# Editing a minibinder against a DUF5071 domain-containing protein

The target is a DUF5071 domain-containing protein from a Xanthomonadales bacterium. Its site is largely helical, with nonpolar side chains set among charged ones. All structures and binding changes here are computed, and none has been confirmed by measurement.

Target sequence: MSEVRLPTDKHDLSAAEAIESLGLVPEVLALLPEILEWFQDINWPVARALVPLFRQAGPEVVPAIEKVLKGDDDVHKYWVLQILLPILSEPAKAGLAATVNRIAHTPTAGEVAEEVDLEARDFLESWPRIAG

Starting 84-residue binder: GRPLTPEEQKEVDRLIEEFKEEMDKRMTEVADNPYKIVDVFLEVTRKYKEIIKERYKNSPAMKAEAGRMLRVDGQPMFAEFMNQ

The binder meets the site through its second helix (contacts from Pro34 to Lys49) and third (Arg68 to Asn83). Each mutant is compared with the parent sequence, the best design so far. Edits come in pairs, so explanations are inferences.

## 1. K49L+Q75D

If the binder is given K49L+Q75D, it is predicted to bind far worse, and no reliable placement emerges. In the parent, binder Lys49 hydrogen-bonds to target Tyr78, and binder Gln75 to target Glu119 and Ser126. Neither replacement side chain can donate those bonds, and aspartate may be repelled by this acidic patch.

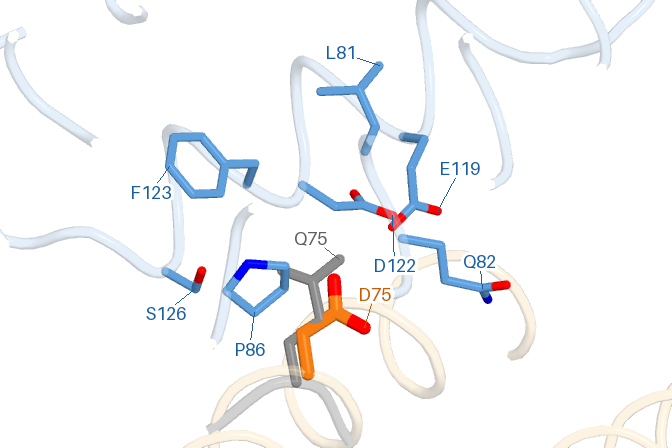
Q75D near target Glu119, Asp122 and Ser126, with the old side chain gray, the new one orange and target residues blue. These views use one predicted model apiece and draw its polar contacts as dashes; the description keeps to bonds found in a majority of the models.

## 2. D73Y+Q75F

Compared with the parent, D73Y+Q75F produces tighter predicted binding. Binder Phe75 gives up glutamine's hydrogen bonds but lies against target Gln82, Pro86, Asp122, Phe123, Ser126 and Trp127. Burying the ring in this partly aromatic pocket probably explains the gain, since binder position 73 makes no lasting contact before or after. Both edits enter the parent sequence.

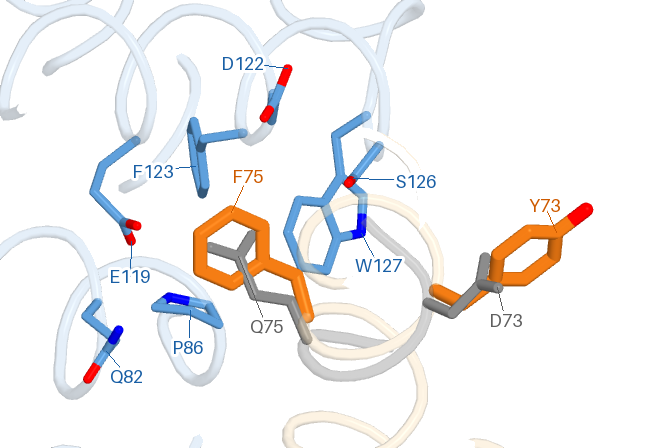
D73Y+Q75F, with target Pro86, Phe123 and Trp127.

## 3. D39N+P76K

The next pair, D39N+P76K, is predicted to help binding. Binder position 39 trades a salt bridge to target Arg48 for a hydrogen bond. Where binder Pro76 simply rested on target Ser126, lysine also bonds to its backbone and reaches Trp127. Removing proline may steady the third helix too. Both edits are carried forward.

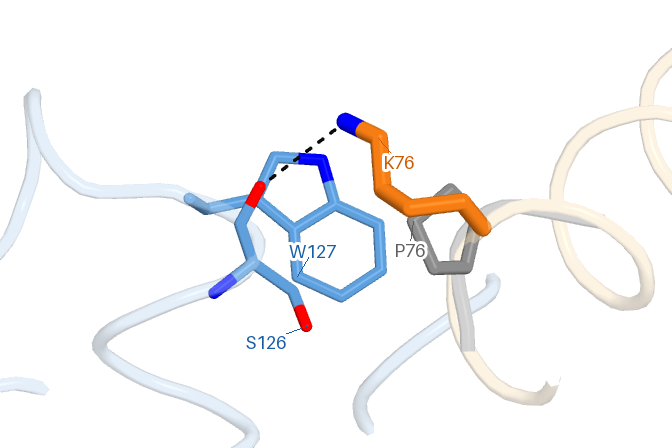
P76K beside target Ser126 and Trp127.

## 4. V38Q+R71N

With V38Q+R71N, the binder is expected to bind worse. Binder Gln38 loses valine's nonpolar contact with target Ile83. Binder Asn71 hydrogen-bonds to target Glu119 and Asp122, but these bonds may not make up for arginine's salt bridge to Asp122 and contact with Leu118. The parent stands.

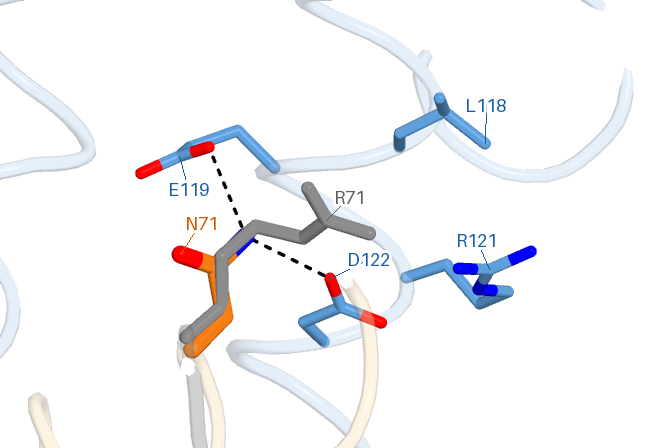
R71N among target Leu118, Glu119, Arg121 and Asp122.

## 5. L42K+K76L

Against the parent, L42K+K76L gives much looser predicted binding and a different pose. Binder Leu42 sat against target Ile42, Arg48 and Ile83, an unfavorable setting for a positive charge. Lysine instead meets target Tyr78 and Glu114, while binder Leu76 leaves target Ser126 and Trp127 and only grazes Arg48.

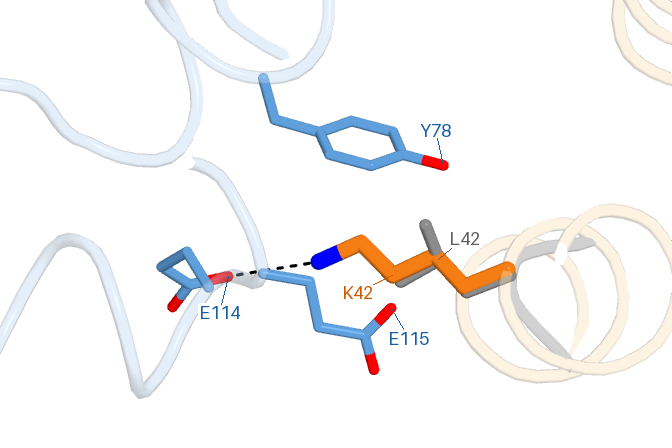
L42K near target Tyr78, Glu114 and Glu115, with the old binder laid onto the new pose.

## 6. F75I+F78Y

The pair F75I+F78Y is expected to hurt binding. Binder Ile75 loses target Gln82, Phe123 and Trp127, suggesting that it underfills the pocket. Binder Tyr78 keeps target Ile83 and Ile87, adding Pro86 and a bond to the Ile83 backbone, but binder Val38 loses Ile83.

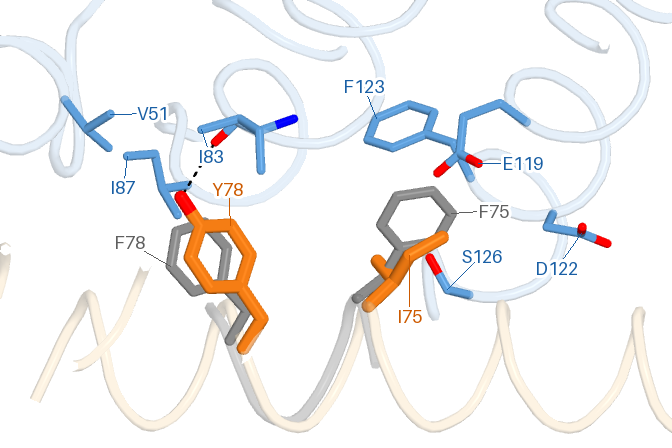
F75I+F78Y, with target Ile83, Ile87 and Phe123.

## 7. P34M+V38E

Given P34M+V38E, the binder is predicted to bind far worse, and its position becomes uncertain. In the parent, binder Pro34 rests on target Pro52 and Arg55, and binder Val38 on target Arg48, Val51 and Ile83. Burying glutamate against the last two could be costly, although methionine may also contribute.

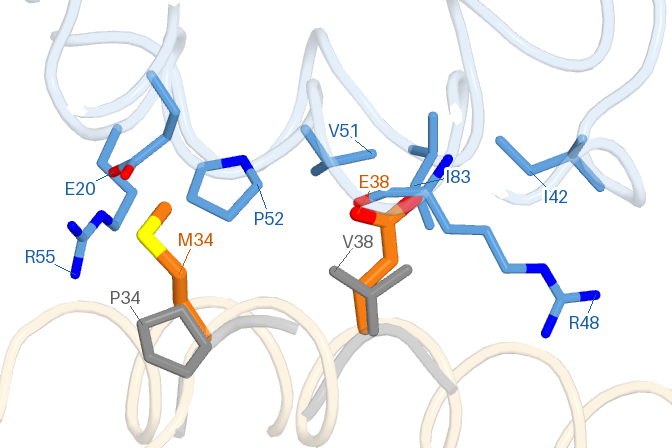
P34M+V38E laid onto the earlier pose, near target Val51, Pro52 and Ile83.

## 8. Y35W+N83F

Relative to the parent, Y35W+N83F yields looser predicted binding. Binder Trp35 touches target Arg48 and Ala49, just as tyrosine did. Binder Phe83 stays against target Gln56 and Ile87 but cannot make asparagine's hydrogen bond to the Ile87 backbone, a plausible source of the loss.

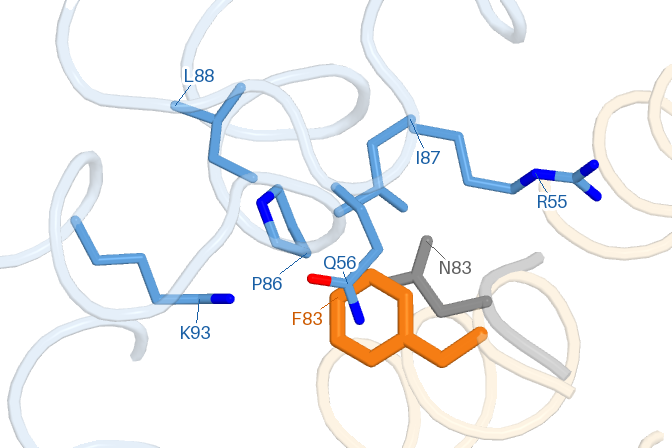
N83F beside target Gln56 and Ile87.

## 9. K49Y+F75W

Next, K49Y+F75W is predicted to weaken binding. Binder Tyr49 replaces lysine's links to target Tyr78 and Glu115 with a hydrogen bond to Glu115. Binder Trp75 bonds to the backbone of target Gln82 but loses Ser126 and Trp127, and binder Arg68 loses its salt bridge to target Glu125. The larger ring may unsettle the third helix.

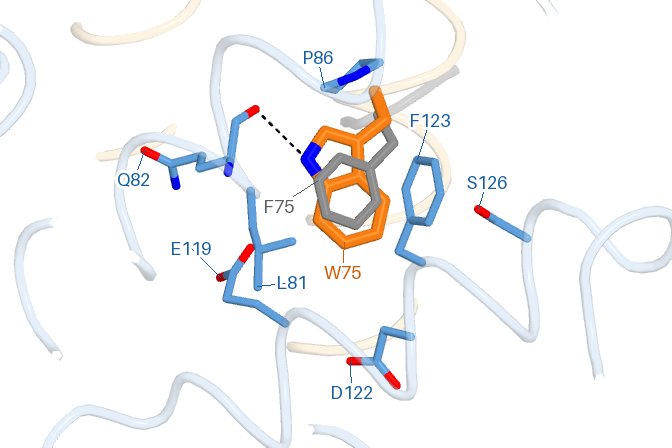
F75W among target Gln82, Pro86, Phe123 and Ser126.

## 10. N39E+F78W

If the binder carries N39E+F78W, it is predicted to bind worse. Despite its complementary charge, binder Glu39 only brushes target Arg48, which asparagine hydrogen-bonded. Binder Trp78 gains target Val51, Pro86 and a bond to the Ile83 backbone. However, binder Val38 and Leu42 both lose Ile83, perhaps crowded out by the bulkier ring.

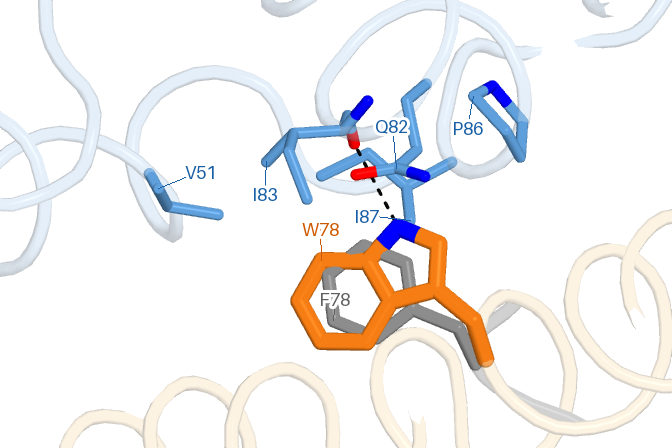
F78W against target Val51, Ile83, Pro86 and Ile87.

## 11. F41L+F78L

Compared with the parent, F41L+F78L produces far looser predicted binding. Binder Leu78 keeps target Ile83 and Ile87 and adds Pro86, but binder Leu41 loses target Gln82 and scarcely reaches Ile83. Binder Val38 and Leu42 lose Ile83 too, suggesting that the two rings together support this hydrophobic cluster.

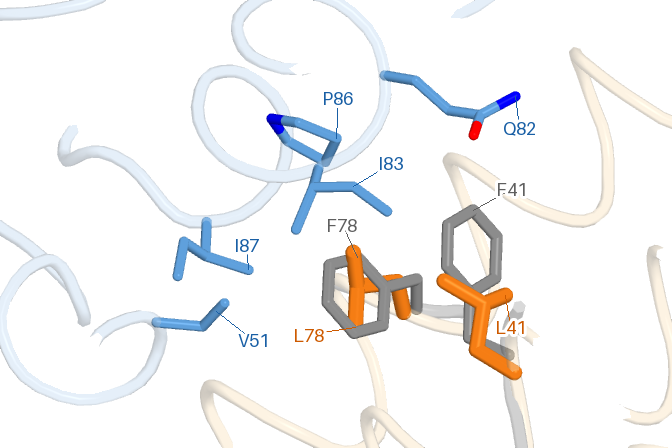
F41L+F78L around target Gln82, Ile83 and Ile87.

## 12. Y35V+N39D

The pair Y35V+N39D leaves predicted binding about the same. Binder Val35 makes only glancing contact with target Arg48 and Ala49, while binder Asp39 restores the salt bridge to Arg48. Binder Phe75 and Lys76 lose target Trp127, and Lys76 its backbone bond. These changes may offset one another or matter little. The parent is retained.

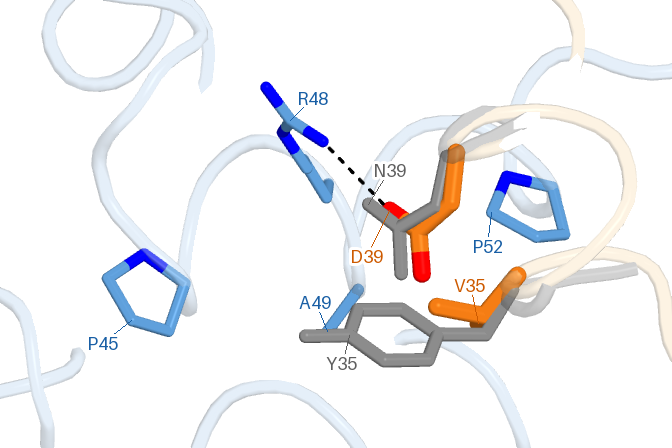
Y35V+N39D near target Arg48, Ala49 and Pro52.

## 13. F75E+N83F

With F75E+N83F, the binder is expected to bind worse. Binder Glu75 keeps only target Gln82 and Pro86 of the ring's partners and brings a like charge near Glu119. Binder Phe83 again lacks the bond to the backbone of target Ile87. Either change could account for the decline.

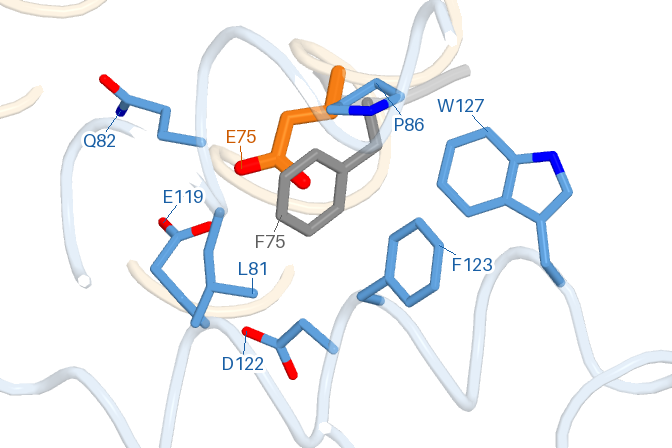
F75E near target Gln82, Pro86 and Glu119.

## 14. F41W+M82S

Against the parent, F41W+M82S gives much looser predicted binding. Binder Trp41 keeps target Gln82 but loses Ile83, as does binder Val38. Binder Ser82 retains target Ile87 and bonds to Arg55 through its backbone, yet lacks methionine's packing against Pro52 and Arg55. Both edits appear to thin the nonpolar interface.

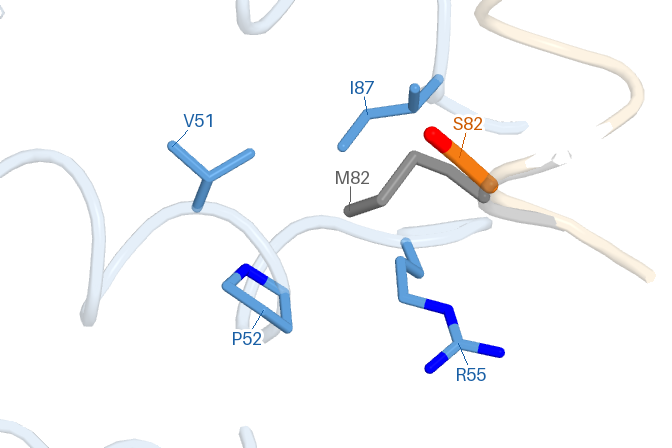
M82S near target Pro52, Arg55 and Ile87.

## 15. Y35R+K49M

Next, Y35R+K49M makes little predicted difference to binding. Binder Arg35 leaves target Arg48, keeps Ala49 and forms a salt bridge with Glu17. Binder Met49 loses lysine's links to target Tyr78 and Glu115. One salt bridge may replace the other, or both positions may be tolerant. The parent is unchanged.

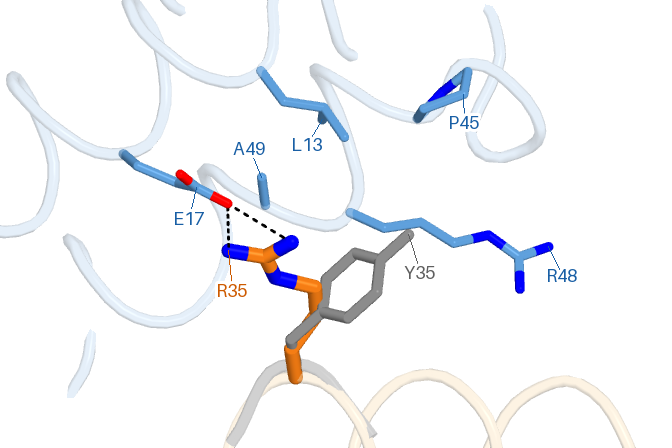
Y35R near target Glu17, Arg48 and Ala49.

## 16. R68M+A79P

If the binder is given R68M+A79P, it is predicted to bind far worse, with no dependable pose. Methionine cannot reproduce the salt bridge from binder Arg68 to target Glu125. Proline may distort the third helix where binder Ala79 fits against target Pro86 and Trp127.

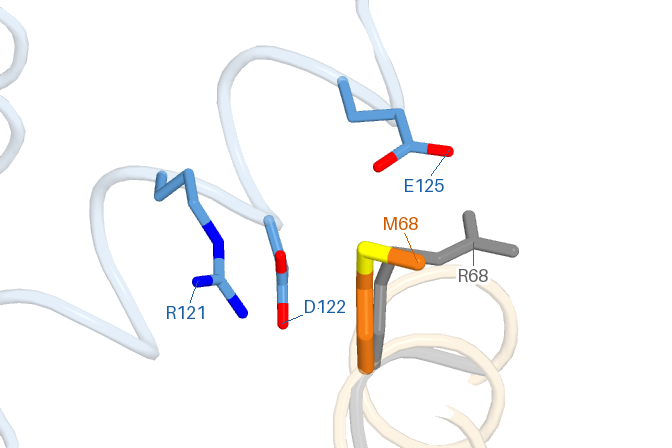
R68M laid onto the earlier pose, near target Arg121, Asp122 and Glu125.

## The best design and what the target favors

The best design is mutant 3, which carries D39N+D73Y+Q75F+P76K. It is predicted to bind far better than the starting binder, with a confidently modelled interface.

Final sequence: GRPLTPEEQKEVDRLIEEFKEEMDKRMTEVADNPYKIVNVFLEVTRKYKEIIKERYKNSPAMKAEAGRMLRVYGFKMFAEFMNQ

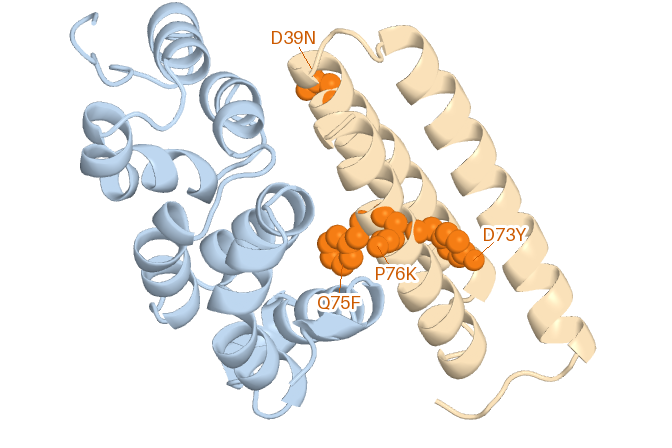
The final complex, with the target pale blue, the binder pale orange and the changed side chains as orange spheres.

Although no edit was tested alone, the predictions favor a closely fitted hydrophobic center. Binder Val38, Phe41, Leu42 and Phe78 surround target Ile83, and binder Met82 covers target Pro52 and Ile87. Binder position 75 suits phenylalanine, in the pocket of target Pro86, Phe123 and Trp127.

Around this center, they favor binder Arg68 and Arg71 facing target Glu125 and Asp122, and donors at binder positions 76 and 83 for the backbone of target Ser126 and Ile87. Binder positions 35 and 49 appear more adaptable, and position 39 accommodates asparagine or aspartate.

The predictions argue against polar or charged side chains at binder positions 38 and 42, acids at 75, resizing the rings at 41, 75 and 78, serine at 82, and proline at 79.